# A nanobody on the helical face of a plasmid stabilization protein

The surface this nanobody covers on a Moraxella plasmid stabilization protein is mostly helical, with a short stretch of strand and loop at one edge. Acidic side chains lie among aliphatic and aromatic ones.

Target sequence: MYTIEFDPDYEQELEFILTGIVLDYTVAYAEKIVAIIDDTIQTLKHQPKLFAIYADVPMYRKFLIDGKYAIFYIANDDAKTVRIVHIFPAVRDLPYLLQ

Starting nanobody: EVQLVESGGGVVQPGGSLRLSCVASRIGAIIHSAAWYRQTPGNQRDWLATITRYGRTKYADSVKGRFTVSRDNAKNTVYLQMNSLRPEDTALYYCRDTITGYWGQGTLVTVSS

Each chain is numbered sequentially, without an antibody numbering scheme. All structures here are computed, as is the verdict on whether an edit strengthens, weakens or preserves binding. Every variant edits the nanobody's parent sequence, the best design so far, and is compared with it.

## CDR1 and CDR2 at the acidic side chains

In Ser33Lys + Thr52Ser, the original Ser33 hydrogen-bonds to target Glu15, and Thr52 to target Glu11. The variant's predicted affinity increases. Ser52 keeps its hydrogen bond, while Lys33 lies against Glu15 and forms a salt bridge. That charge pairing is the likely gain, though neither edit is tested alone. This variant becomes the parent sequence.

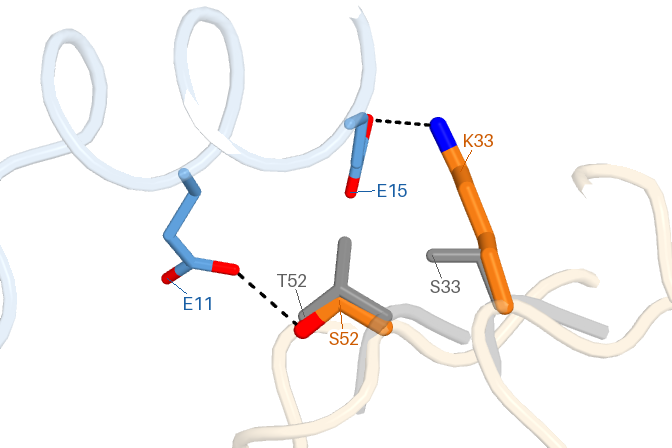
Thr52Ser and Ser33Lys beside target Glu11 and Glu15, with old side chains gray, new ones orange and target residues blue. In every panel, a dashed line is a polar contact in that particular model; the text counts only contacts that most of the models share.

Ala29Ser + Arg53Lys changes an alanine that grazes target Glu31 and an arginine that rests on target Val34 and pairs with Asp38. The variant should bind less tightly than the parent sequence. Both new residues repeat the old contacts, but binder His32 loses touch with target Ala30. A small loop shift may be responsible, although the contacts do not show which edit causes it.

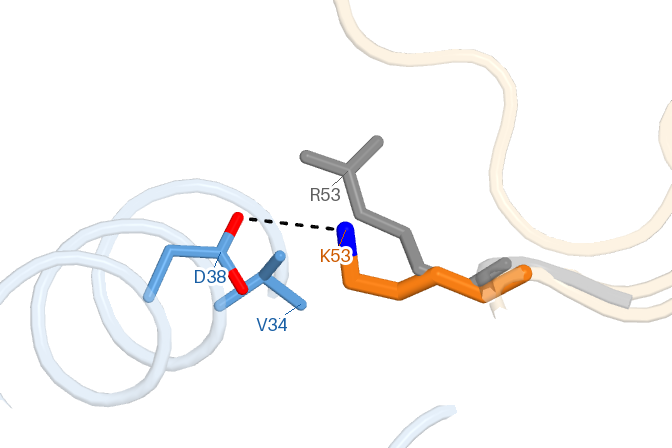
Arg53Lys beside target Val34 and Asp38.

## CDR2 and the patch around target Tyr10

Ser52Glu + Tyr54Phe replaces the serine bonded to target Glu11 and a tyrosine that sits against target Phe6, Tyr10, Glu11 and Leu14, hydrogen-bonding to Tyr10. Modeling suggests a large loss of affinity, and no reliable pose emerges. Glu52 would bring a negative charge toward Glu11, and Phe54 lacks the bonding hydroxyl; either could matter.

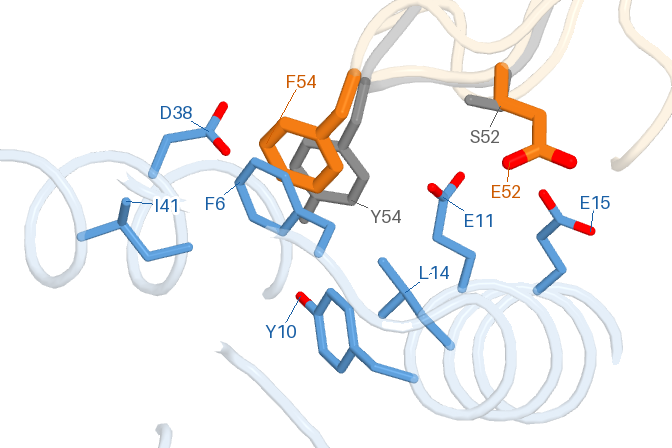
Tyr54Phe and Ser52Glu laid onto the parent sequence's pose, near target Tyr10, Glu11 and Leu14.

Arg26Phe + Tyr54Asp alters the same tyrosine and the arginine that forms a salt bridge with target Glu31. The computed call is strongly unfavorable, and the binder's placement is uncertain. Phenylalanine cannot pair with a charge, and aspartate probably suits neither the hydrophobic patch nor its acidic border.

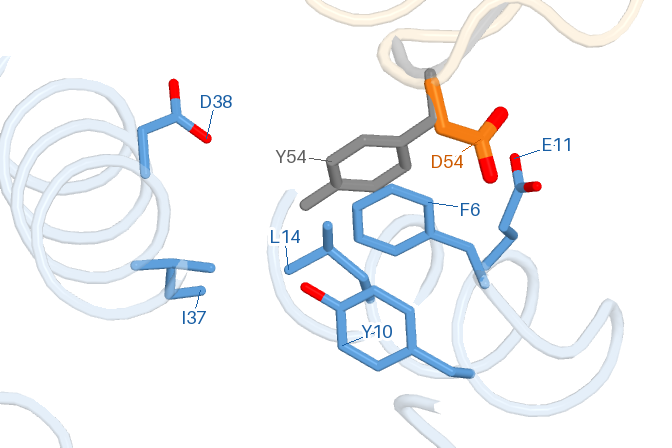
Tyr54Asp superimposed on the parent sequence's pose, near target Phe6, Tyr10, Glu11 and Leu14.

In Ala29His + Arg56Trp, the alanine only brushes target Glu31, while the arginine hydrogen-bonds to the target's Phe6 backbone, lies against Pro8 and Glu11, and pairs with Glu11's charge. Predicted affinity falls steeply, leaving no trustworthy model of the complex. Tryptophan offers bulk without positive charge, a plausible cause, though His29 may contribute.

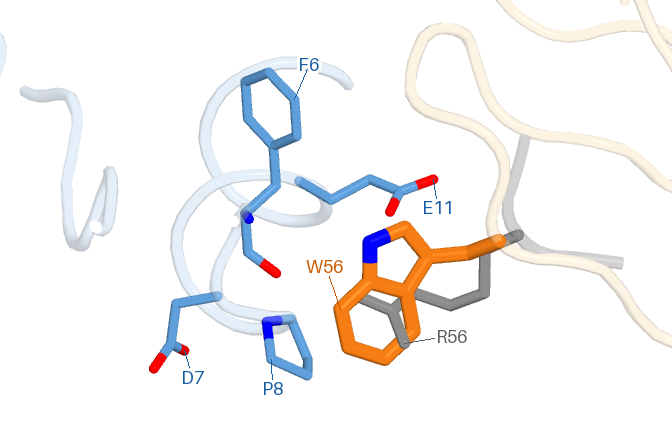
Arg56Trp beside target Phe6, Asp7, Pro8 and Glu11.

Gly28Tyr + Tyr54Leu changes a glycine at the fringe of target Glu31 and the tyrosine bonded to target Tyr10. The variant should bind far less tightly than the parent sequence. Its pose is unresolved, but leucine supplies neither ring nor hydroxyl, and replacing glycine may strain CDR1.

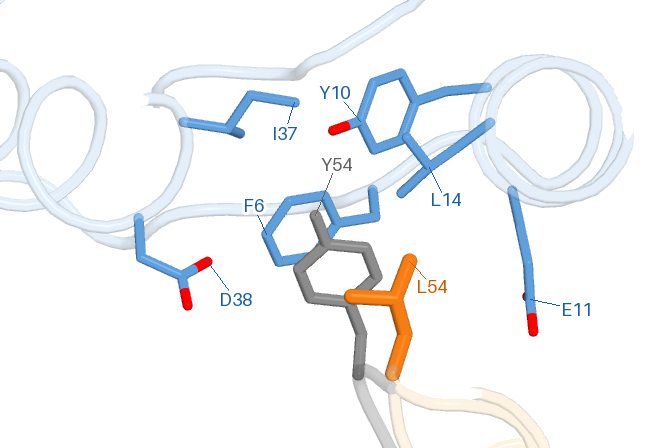
Tyr54Leu near target Phe6, Tyr10, Glu11 and Leu14.

Arg26Tyr + Tyr54Leu pairs that leucine edit with replacement of the arginine facing target Glu31. In modeling, the binder loses much affinity and has no dependable pose. The leucine has now fared badly with different partners, which suggests that hydrophobicity alone is insufficient at position 54.

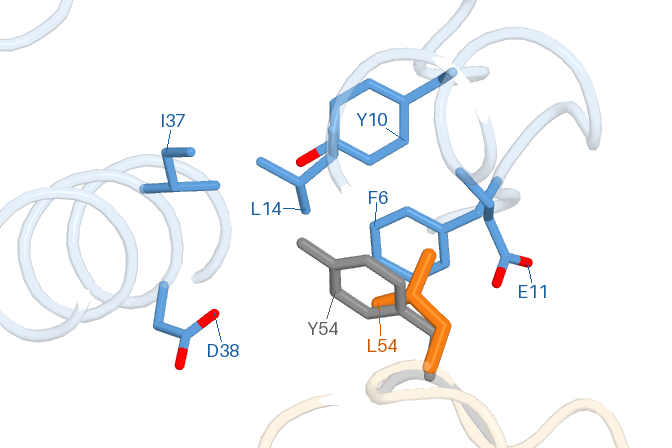
Tyr54Leu laid onto the parent sequence's pose, near target Phe6, Tyr10 and Leu14.

Lys33Arg + Tyr54Arg changes the lysine paired with target Glu15 and the tyrosine lying against target Phe6 and Leu14. The computed verdict is strongly unfavorable, with no convincing placement. Arg33 preserves the charge, so suspicion falls more on Arg54: even on an acidic face, a flexible cation may substitute poorly for a ring.

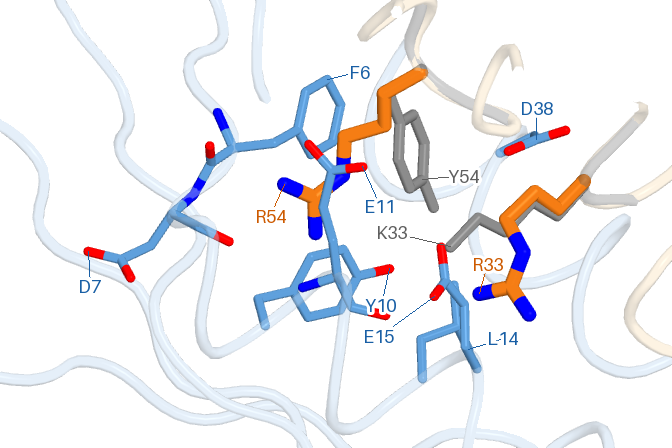
Tyr54Arg and Lys33Arg overlaid on the parent sequence's pose, near target Tyr10, Glu11, Leu14 and Glu15.

## CDR3 and CDR1 around target Leu18 and Glu31

Tyr54Gly + Ile99Leu edits the tyrosine on the target's Tyr10 patch and an isoleucine resting on target Glu15 and Leu18. Predicted affinity drops sharply, and the pose is in doubt. Losing the whole tyrosine side chain probably outweighs the modest reshaping at 99, so little can be concluded about Leu99.

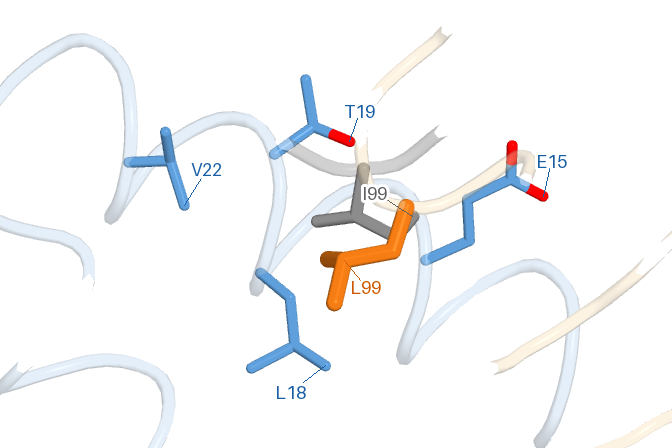
Ile99Leu beside target Glu15, Leu18, Thr19 and Val22.

His32Val + Ile99Asn replaces the histidine touching target Ala30 and the isoleucine on target Glu15 and Leu18. The variant is expected to bind less tightly than the parent sequence. Val32 now meets Leu18, while Asn99 hydrogen-bonds to target Thr19 and the Glu15 backbone. These bonds, which compete with water, may not repay the lost isoleucine packing.

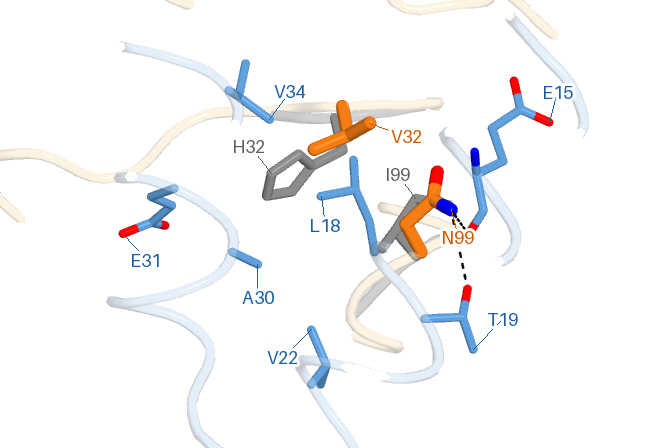
Ile99Asn and His32Val near target Glu15, Leu18, Thr19 and Ala30.

In Gly28His + Ile30Arg, the glycine skims target Glu31, and the isoleucine lies against target Glu31 and Val34, with a backbone hydrogen bond to Glu31. Modeling suggests that the binder loses affinity. His28 remains peripheral, and binder His32 shifts from target Ala30 to Glu31. Arg30 keeps the Glu31 contacts but leaves Val34 and gains no salt bridge, so lost hydrophobic packing is a likely cost.

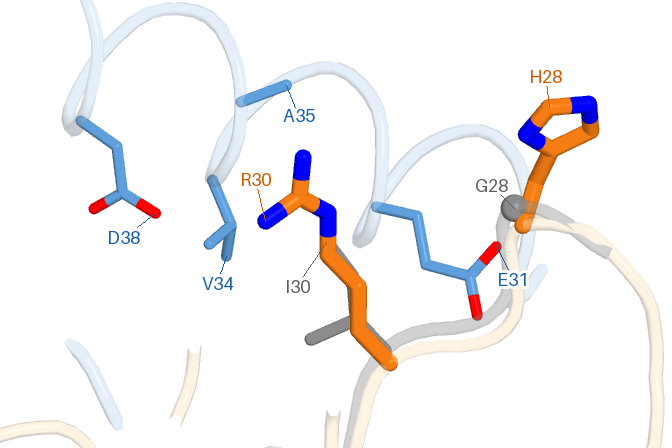
Ile30Arg and Gly28His near target Glu31, Val34 and Asp38.

Arg56Asn + Ile99Arg changes the arginine paired with target Glu11 and the isoleucine covering target Leu18. The prediction is strongly unfavorable, and no credible pose results. Asparagine is short and uncharged, while Arg99 would set a charge beside a hydrophobic side chain; both may hurt.

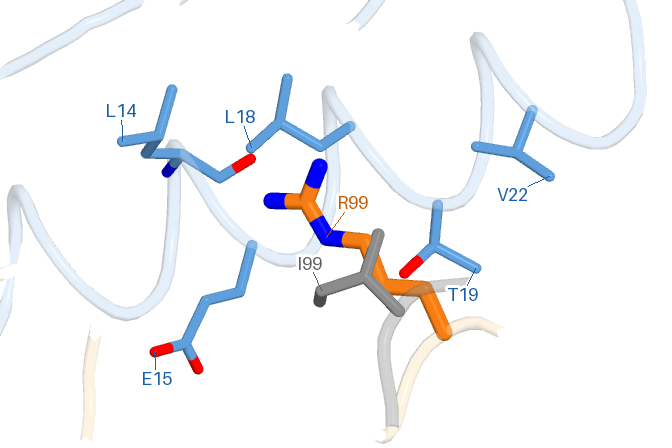
Ile99Arg laid onto the parent sequence's pose, near target Glu15, Leu18 and Val22.

## CDR1 and CDR3 around target Val27 and Ala30

His32Phe + Thr98Phe replaces the histidine on target Ala30 and a threonine with no lasting target contact. The variant's predicted affinity rises. Phe32 spans target Leu18, Ala30, Glu31 and Val34, a largely nonpolar surface well suited to a phenyl ring. This probably explains the gain, although Phe98, which also makes no stable contact, could act indirectly. Both edits enter the parent sequence.

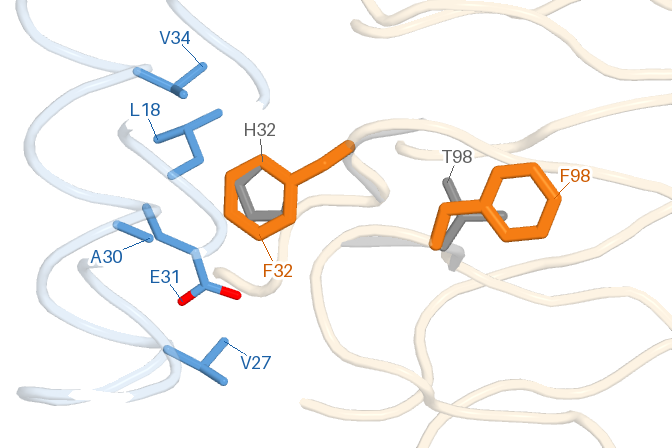
His32Phe and Thr98Phe with target Leu18, Val27, Ala30, Glu31 and Val34.

Phe32Tyr + Tyr102Asp alters that new ring and a tyrosine that now only grazes target Val27. The variant should bind less tightly than the parent sequence. Tyr32 keeps target Leu18 and Val34 but trades Ala30 and Glu31 for Leu14 and Glu15, and Asp102 makes no persistent contact. The hydroxyl may be awkward to accommodate, and extra negative charge may be unwelcome near this acidic face.

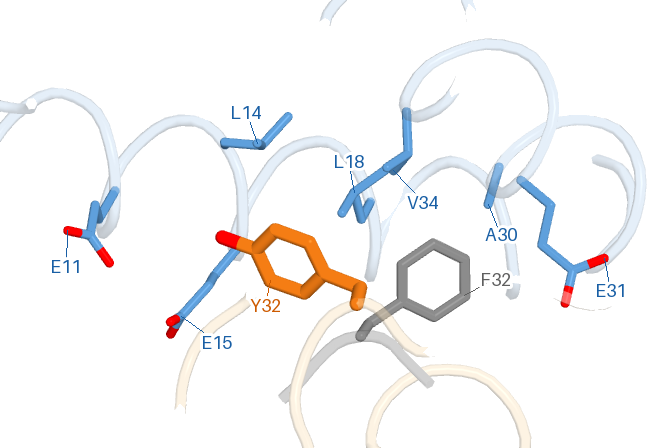
Phe32Tyr among target Leu14, Glu15, Leu18, Ala30, Glu31 and Val34.

In Phe32Lys + Thr100Phe, the original phenylalanine bridges target Leu18 and Val34, and the threonine rests on target Val27. Modeling suggests a severe loss of affinity, without a well-defined pose. Lysine would put a charge on mostly nonpolar surface, and Phe100 may be too bulky.

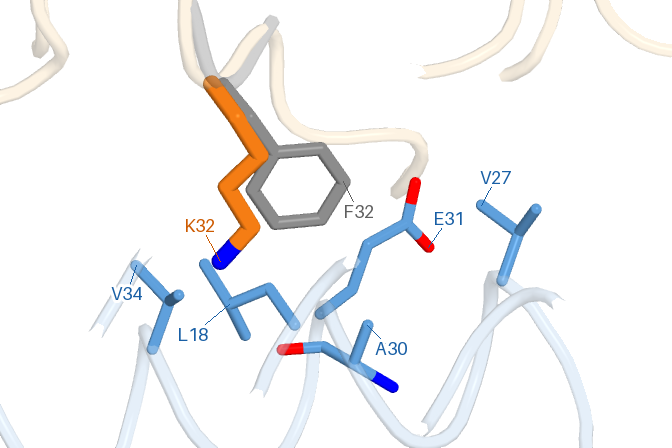
Phe32Lys superimposed on the parent sequence's pose, near target Leu18, Ala30, Glu31 and Val34.

Arg26Tyr + Phe32Tyr changes the arginine paired with target Glu31 and the ring lying on target Leu18, Ala30, Glu31 and Val34. The computed call is strongly unfavorable. Tyr32 keeps those contacts and adds a hydrogen bond to the Glu31 backbone, while Tyr26 offers Glu31 a hydrogen bond in place of the salt bridge. The lost charge pair and the cost of burying a hydroxyl may both contribute, but the contacts do not fully explain so large a drop.

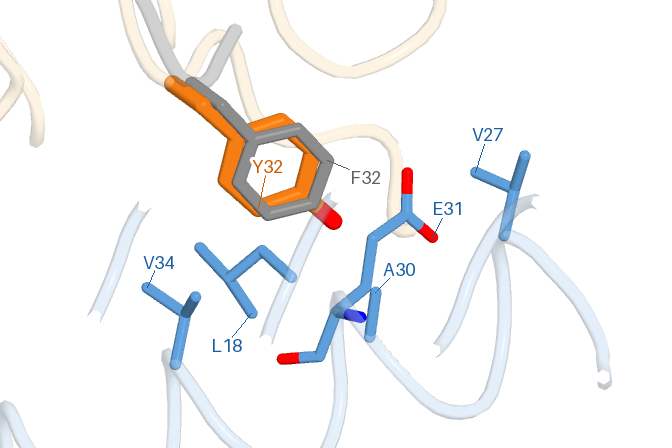
Phe32Tyr beside target Leu18, Ala30, Glu31 and Val34.

## The interface as a whole

The best design carries His32Phe + Ser33Lys + Thr52Ser + Thr98Phe. It is predicted to bind far better than the starting nanobody, and its interface is modeled with confidence.

Final nanobody: EVQLVESGGGVVQPGGSLRLSCVASRIGAIIFKAAWYRQTPGNQRDWLATISRYGRTKYADSVKGRFTVSRDNAKNTVYLQMNSLRPEDTALYYCRDFITGYWGQGTLVTVSS

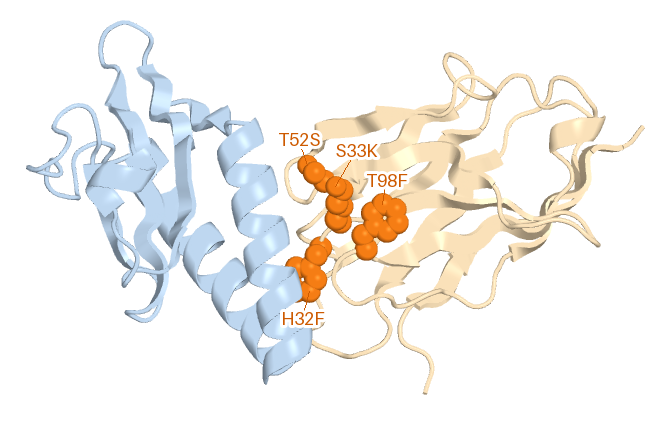
The final complex, with the target pale blue, the binder pale orange and side chains that differ from the start as orange spheres.

The predictions favor a binder that covers the target's hydrophobic surface and answers the surrounding acids with positive charges. Binder Arg26, Lys33, Arg53 and Arg56 pair with target Glu31, Glu15, Asp38 and Glu11, respectively, and a small hydroxyl side chain at 52 also bonds to Glu11. Between them, the models favor binder Phe32 across target Leu18, Ala30 and Val34, with isoleucines at 30 and 99 on Val34 and Leu18, and Thr100 on Val27. Binder Tyr54 supplies a ring and a hydroxyl to the target's Phe6, Tyr10 and Leu14 patch, and every variant replacing it fares far worse in the calculations.

Because edits come in pairs, these single-position preferences remain inferences. The predictions argue against replacing Tyr54, neutralizing Arg26 or Arg56, adding negative charge near the target's acids, and putting polar or charged side chains at binder positions 30, 32 and 99.